Side-chain changes in a minibinder against a minor capsid protein

The target is a minor capsid protein, or possibly one domain of it: MNTLSIEYDILKCGDTSHSFVLSAAADGITQTFTDESQVVVKVGDANLKQVATLDTLVNEDGSLIASSANLAKLTAGQYSVELWQTTDTGVVVYPSNGQAIITLMPSIN

The starting design is a 63-residue minibinder: QPYPLPFRPRFRSPEERAEFERVLDRRLAEFEATGQPMTEQSLRDLVFDAAMEARRWARARRA

Folding the sequences together gives this model.
Amino acid sequence: MNTLSIEYDILKCGDTSHSFVLSAAADGITQTFTDESQVVVKVGDANLKQVATLDTLVNEDGSLIASSANLAKLTAGQYSVELWQTTDTGVVVYPSNGQAIITLMPSIN
Amino acid sequence: QPYPLPFRPRFRSPEERAEFERVLDRRLAEFEATGQPMTEQSLRDLVFDAAMEARRWARARRA
């Protein structure tokens, strides 16, 4: 079972200065990455329509740091997040069941 | 720089790390000149942006 956990998963709408910590695991084994080119971090709305792709960096501990810079135009609400990993044999998606969620809180327009 | 880093990007070369440190120092000075208080979030964003700039710089040199 593939899991995705997100730290700092609550931010104000319009905040382009926020960072998320993403941790992916397969069957409870934490996955590490060497280059950001191996992954795409997708953000989906309530209908799972993709509304953004997050910029990412690999941390020294192998986790991913993602940025809210591409979320500037999204409205308040909950959004799904998926990590898509390209491997030699195909694509692995995190999480494999359910959704990982970030919350955009209402902000002054 | 007086702040403990909230994360440390994995660098592919010593040159990339050195460029990250130069860019981060510059961005910290610019931030401090605004008079805004440093928060954990603003520090994380400064580190992220500096790491991205250094990564792009390093790739351009290897191309």

The site centres on the target strands bearing Leu57 and Ile65, flanked by Tyr8, the Asp15–Ser19 stretch and Phe33–Glu36. The binder meets it with a loop carrying Phe7, Arg8, Arg10 and Arg12, and with its second helix, from Glu40 to Arg55. None of these binders has been made or assayed, and all structures and binding effects are computed. Each round makes one or more swaps in the binder and is judged against the current lead, initially the starting design.

1. Phe7→Leu changes a loop residue that rests against target Asn59 and Ile65. The variant is predicted to bind worse and is set aside. It has no reliable modelled pose, so its contacts cannot be read, but leucine may cover this patch less well than a flat ring.

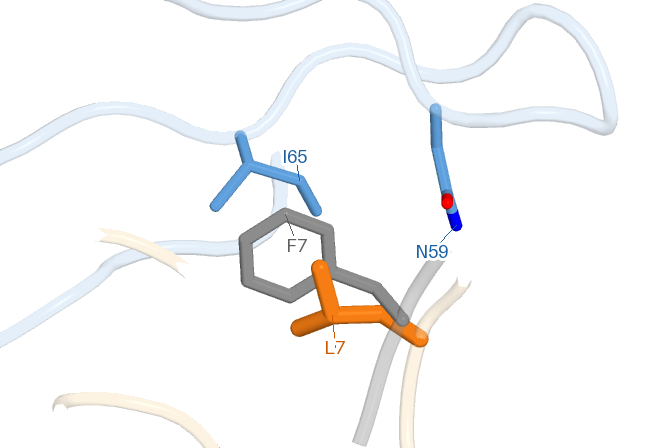
Phe7→Leu beside target Asn59 and Ile65, with the old side chain gray, the new one orange and target residues blue. Dashes in these pictures mark polar contacts in a single prediction; some don't hold up in repeat predictions, and the text doesn't count them.

2. Asp45→His alters a second-helix residue that lies against target Ser17 and His18 and hydrogen-bonds to Ser19 and the His18 backbone. The modelled interface improves greatly, and this becomes the current lead. His45 keeps only the contact with Ser17, while binder Arg44 takes up a hydrogen bond to Ser19. The ring may suit this polar edge better than a carboxylate, which is costly to strip of water.

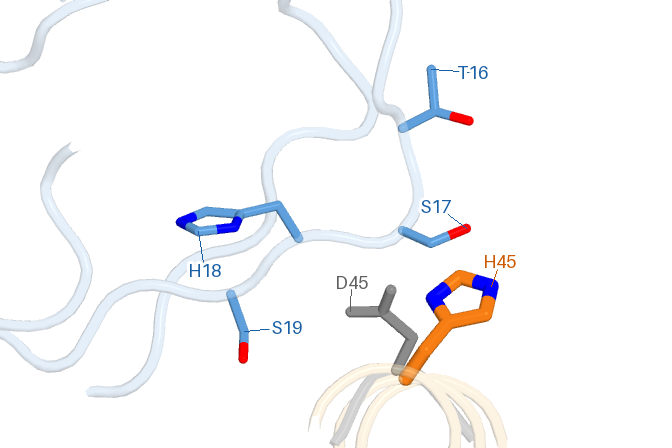
Asp45→His with target Thr16, Ser17, His18 and Ser19.

3. Glu40→Pro, early in the second helix, replaces a hydrogen-bond partner of target Tyr8. Predicted binding is essentially unchanged, and Glu40 stays. Proline makes no lasting target contact, which suggests that the bond is dispensable; its ring is often tolerated in a helix's first turn.

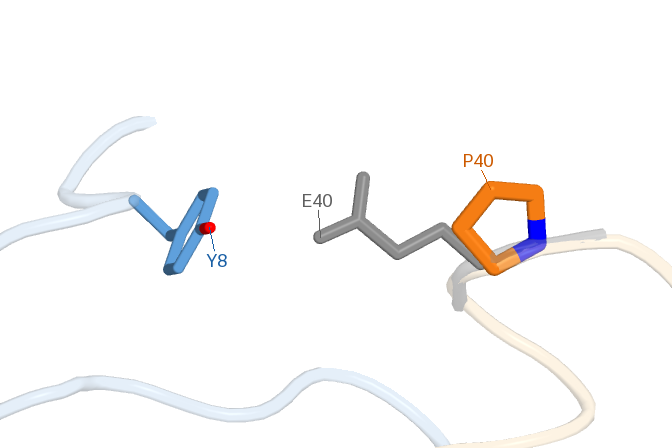
Glu40→Pro near target Tyr8.

4. Val47→Thr concerns a second-helix position with no persistent target contact. The swap is expected to help and joins the current lead. Threonine also stays clear of the target, though binder Arg10 now leans on target Asn59. Exchanging a methyl for a hydroxyl may subtly adjust the binder's own packing, but the contacts offer no firm explanation.

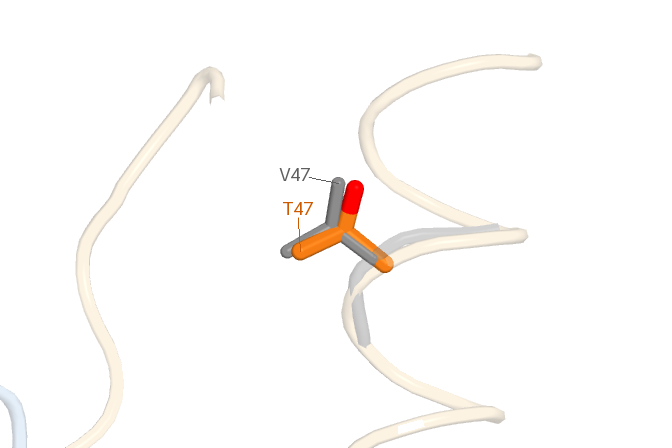
Val47→Thr, with no target residue near enough to draw.

5. Arg56→Asp reverses a charge farther along that helix, where the arginine has no regular target partner. The modelled interface deteriorates, so Arg56 remains. Aspartate finds no partner either. It may weaken the helix, or add unwelcome negative charge near a site rich in acidic residues.

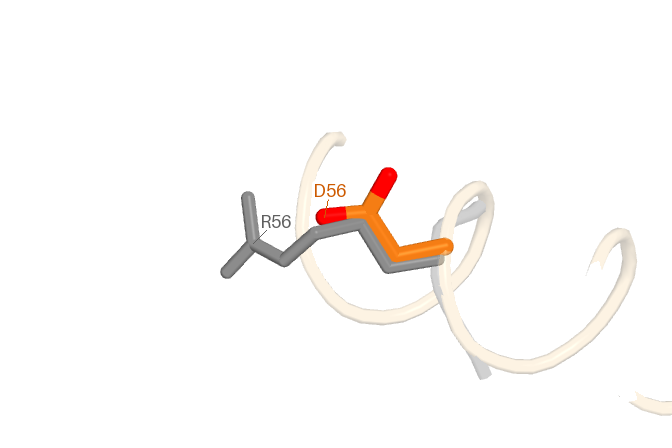
Arg56→Asp, with no target residue within drawing range.

6. Glu40→Ile returns to the glutamate that hydrogen-bonds to target Tyr8. This design is predicted to bind worse and is dropped. Isoleucine does not engage the target, but neither does proline, so the missing bond is an insufficient explanation. A branched, nonpolar side chain may simply sit poorly at this end of the helix.

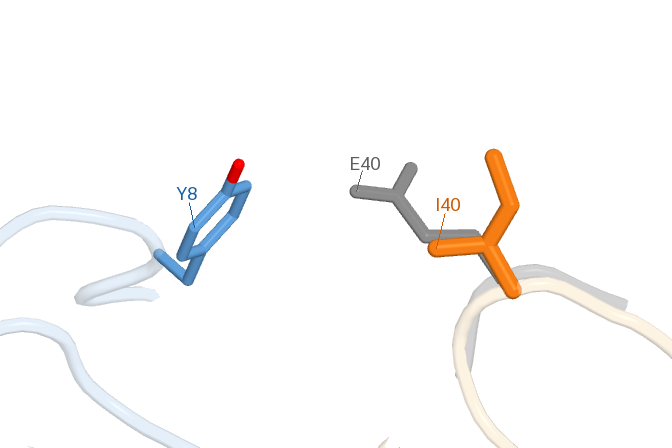
Glu40→Ile near target Tyr8.

7. His45→Leu exchanges the ring lying against target Ser17 for an aliphatic group. The swap is expected to hurt badly, and histidine is retained. Leucine still touches Ser17, while binder Phe7 and Arg10 lose their packing against target Asn59. Since aspartate also fares poorly, the position seems to favor histidine's combination of flat shape and polarity.

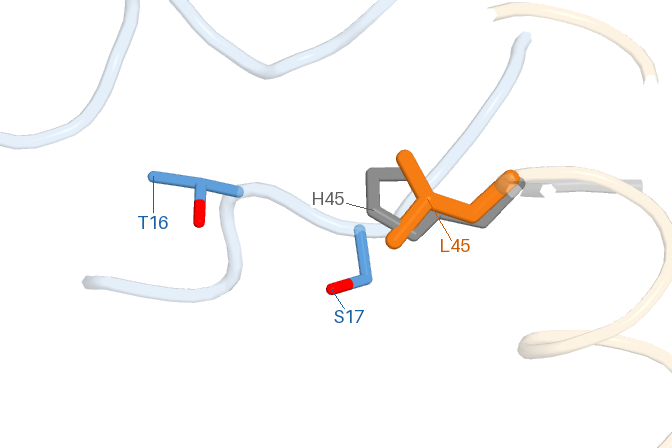
His45→Leu with target Thr16 and Ser17.

8. Arg10→Lys modifies a loop residue that contacts target Thr34, Val58, Asn59 and Glu60, pairs backbone to backbone with Val58, and hydrogen-bonds to the Glu60 backbone. The modelled interface holds about level, and the current lead stands. Lysine keeps the backbone pairing and the packing on Val58 and Asn59, but gives up Thr34 and Glu60. A long, positive side chain appears to be enough.

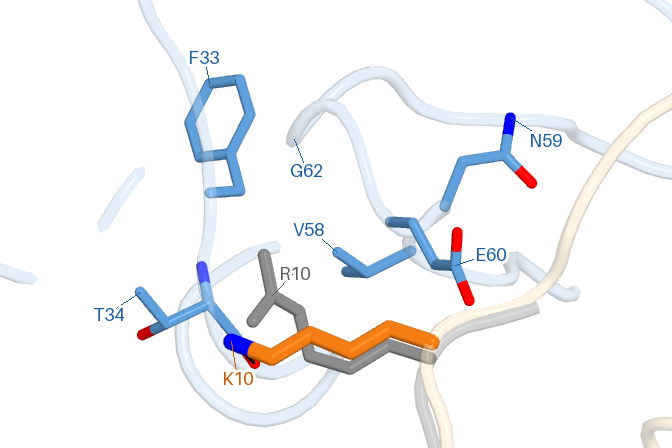
Arg10→Lys among target Phe33, Thr34, Val58, Asn59, Glu60 and Gly62.

9. Phe7→His puts a smaller, polar ring where phenylalanine covers target Asn59 and Ile65. The variant is predicted to bind far worse and is discarded. Histidine touches both residues and even hydrogen-bonds to Asn59, although binder Arg44 loses its bond to target Ser19. Taken with the leucine result, this suggests that the patch prefers a side chain both aromatic and hydrophobic.

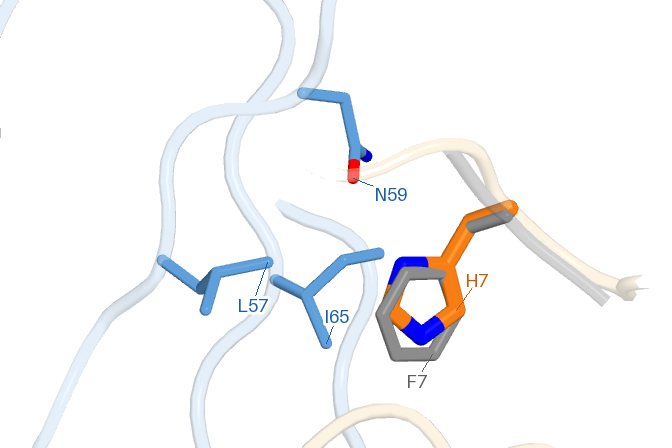
Phe7→His with target Leu57, Asn59 and Ile65.

10. Ala51→Leu/Met52→Trp enlarges neighbouring helix residues that both contact target Leu57, with Met52 also reaching Asp55. The modelled interface deteriorates sharply, and neither swap is kept. The new residues have the same partners, but binder Arg10 loses its packing and backbone pairing with target Val58. Added bulk may displace the loop, though the effect cannot be assigned to either swap alone.

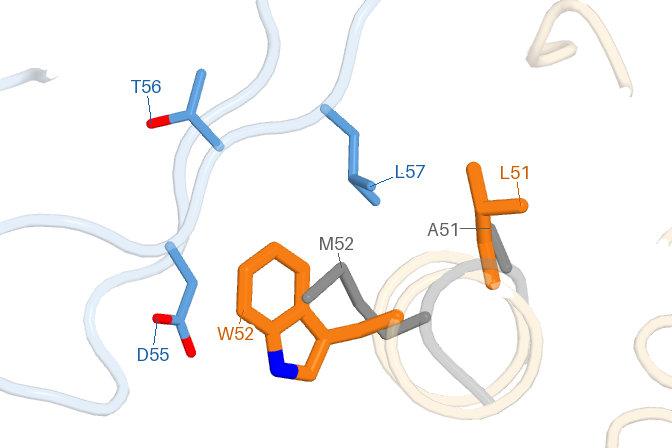
Ala51→Leu/Met52→Trp with target Asp55, Thr56 and Leu57.

11. Phe7→Ala/His45→Asn removes the ring on target Asn59 and Ile65 together with the ring on target Ser17. The pair is expected to hurt severely and is not carried forward. No dependable pose emerges. Both positions are sensitive to other single swaps, so either change, or both, could be responsible.

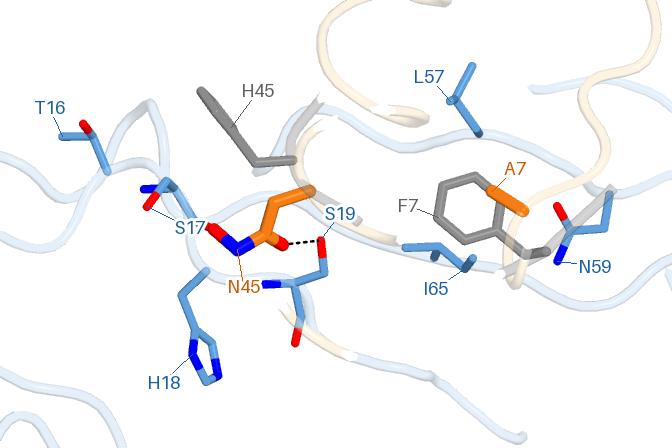
Phe7→Ala/His45→Asn with target Thr16–Ser19, Leu57, Asn59 and Ile65.

12. Arg10→Tyr/Phe48→Asp changes the loop arginine beside target Thr34 and Val58–Glu60, and the helix phenylalanine spanning target Asp55–Leu57 and Ile65–Ser67. Predicted binding is much worse, leaving the current lead in place. The variant's placement is too uncertain to give contacts. A carboxylate against Leu57 and Ile65, close to Asp55, is a plausible liability, but the tyrosine may contribute as well.

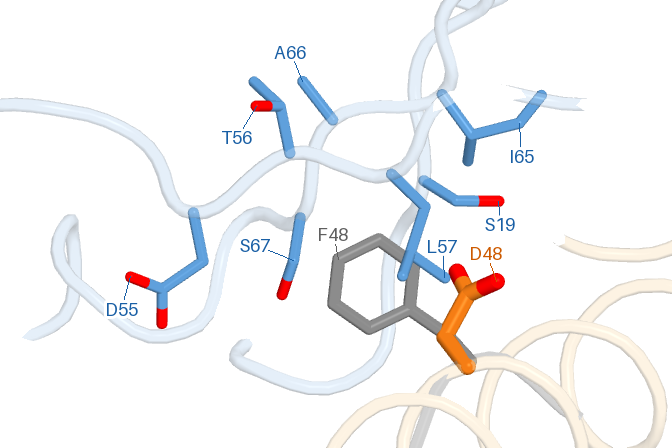
Phe48→Asp, overlaid on the earlier design's pose, with target Ser19, Asp55–Leu57 and Ile65–Ser67.

13. Arg44→Lys preserves the charge of a helix residue that lies against target Tyr8 and hydrogen-bonds to Ser19. The design is predicted to bind much worse, so arginine stays. Lysine only grazes Ser19 and no longer packs against Tyr8. Unlike position 10, this one probably depends on the reach and flat shape of the guanidinium group, which can meet a ring while donating a hydrogen bond.

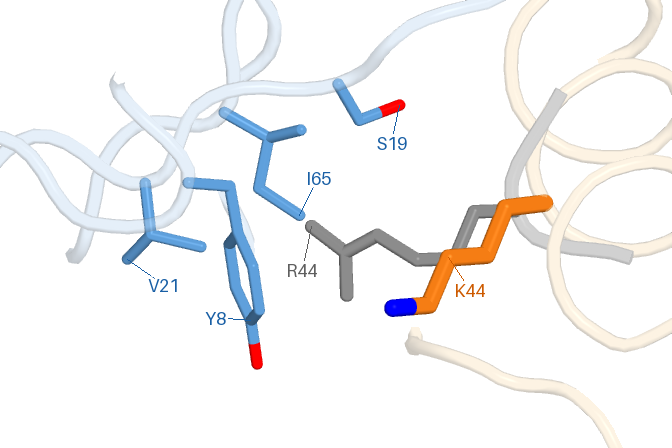
Arg44→Lys with target Tyr8, Ser19, Val21 and Ile65.

14. Phe48→Ile/Arg55→Gln replaces the ring spanning target Asp55–Leu57 and Ile65–Ser67, along with an arginine that salt-bridges target Glu36, touches Leu57 and hydrogen-bonds to the Val58 backbone. The modelled interface deteriorates markedly, and both swaps are rejected. Isoleucine reaches only Leu57 and Ile65; glutamine touches Glu36 and bonds to the Thr56 backbone but cannot form a salt bridge. Reduced coverage and lost charge pairing may both matter, in unknown proportion.

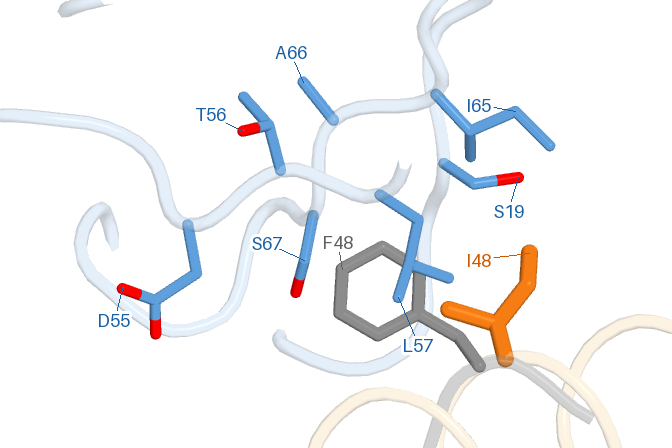
Phe48→Ile with target Ser19, Asp55–Leu57 and Ile65–Ser67.

15. Arg10→Thr shortens the loop residue that contacts target Thr34 and Val58–Glu60. This swap is expected to hurt, and Arg10 is kept. Threonine preserves the backbone pairing and adds a hydrogen bond to the Val58 backbone, but touches only that residue. Because lysine is tolerated, the likely deficit is length, positive charge or both.

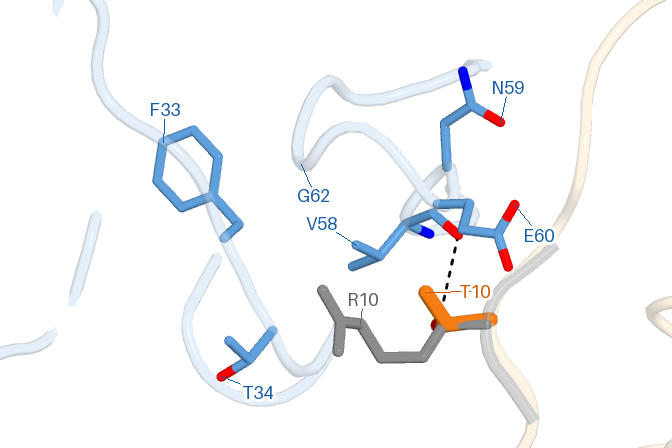
Arg10→Thr among target Phe33, Thr34, Val58, Asn59, Glu60 and Gly62.

16. Gln1→Ser/Ala51→Gly changes the first residue, which has no stable target contact, and removes the helix methyl group resting on target Leu57. The combination is predicted to bind better and becomes the current lead. Gly51 hardly meets Leu57, and binder Arg8 gains a backbone hydrogen bond to target Asn59, though that bond also appears in poorer variants. Less bulk may let the helix settle more comfortably, but the contacts do not establish this, and neither swap is tried alone.

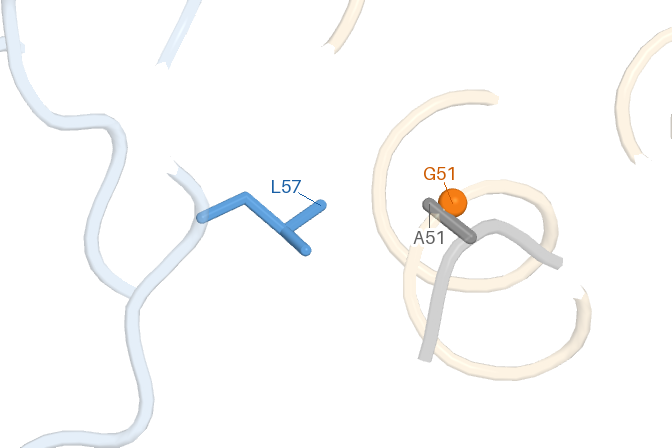
Ala51→Gly beside target Leu57.

The best design overall carries Gln1→Ser/Asp45→His/Val47→Thr/Ala51→Gly. It is predicted to bind far better than the starting design, and its interface is modelled with confidence. Its sequence is: SPYPLPFRPRFRSPEERAEFERVLDRRLAEFEATGQPMTEQSLRHLTFDAGMEARRWARARRA

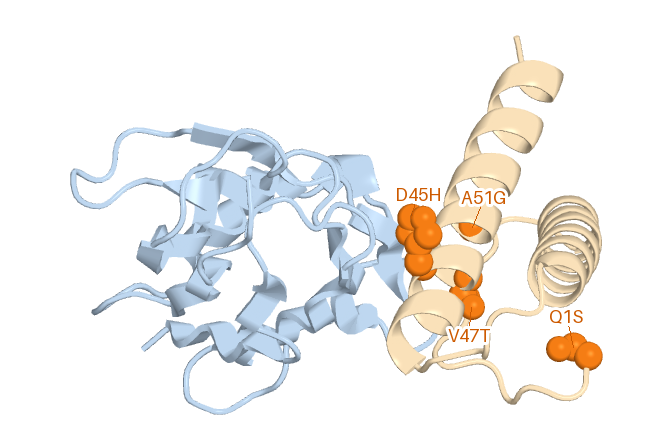
The whole final complex, with the target pale blue, the binder pale orange and side chains that differ from the start as orange spheres.

The predictions favor a binder that covers the target's hydrophobic patch with aromatic rings: Phe7 on Ile65, and Phe48 across Leu57, Ile65 and their neighbours, although position 48 is varied only in paired swaps. At the polar edge they favor histidine at binder position 45, against target Ser17, and arginine at 44, between target Tyr8 and Ser19. Binder position 10 pairs with the target's Val58 backbone and does best with a long, positive side chain. Binder Arg12 and Arg55 form salt bridges with target Asp35 and Glu36, but neither is examined in isolation.

Threonine is preferred to valine at binder position 47, and a small residue at 51 is tentatively favored. The predictions argue against leucine or histidine at 7, threonine at 10, isoleucine at 40, lysine at 44, aspartate or leucine at 45, aspartate at 56, and enlarging 51 and 52 together. An added hydrogen bond is no guarantee of better predicted binding here, and the fit of the side chain to its patch appears to count for more.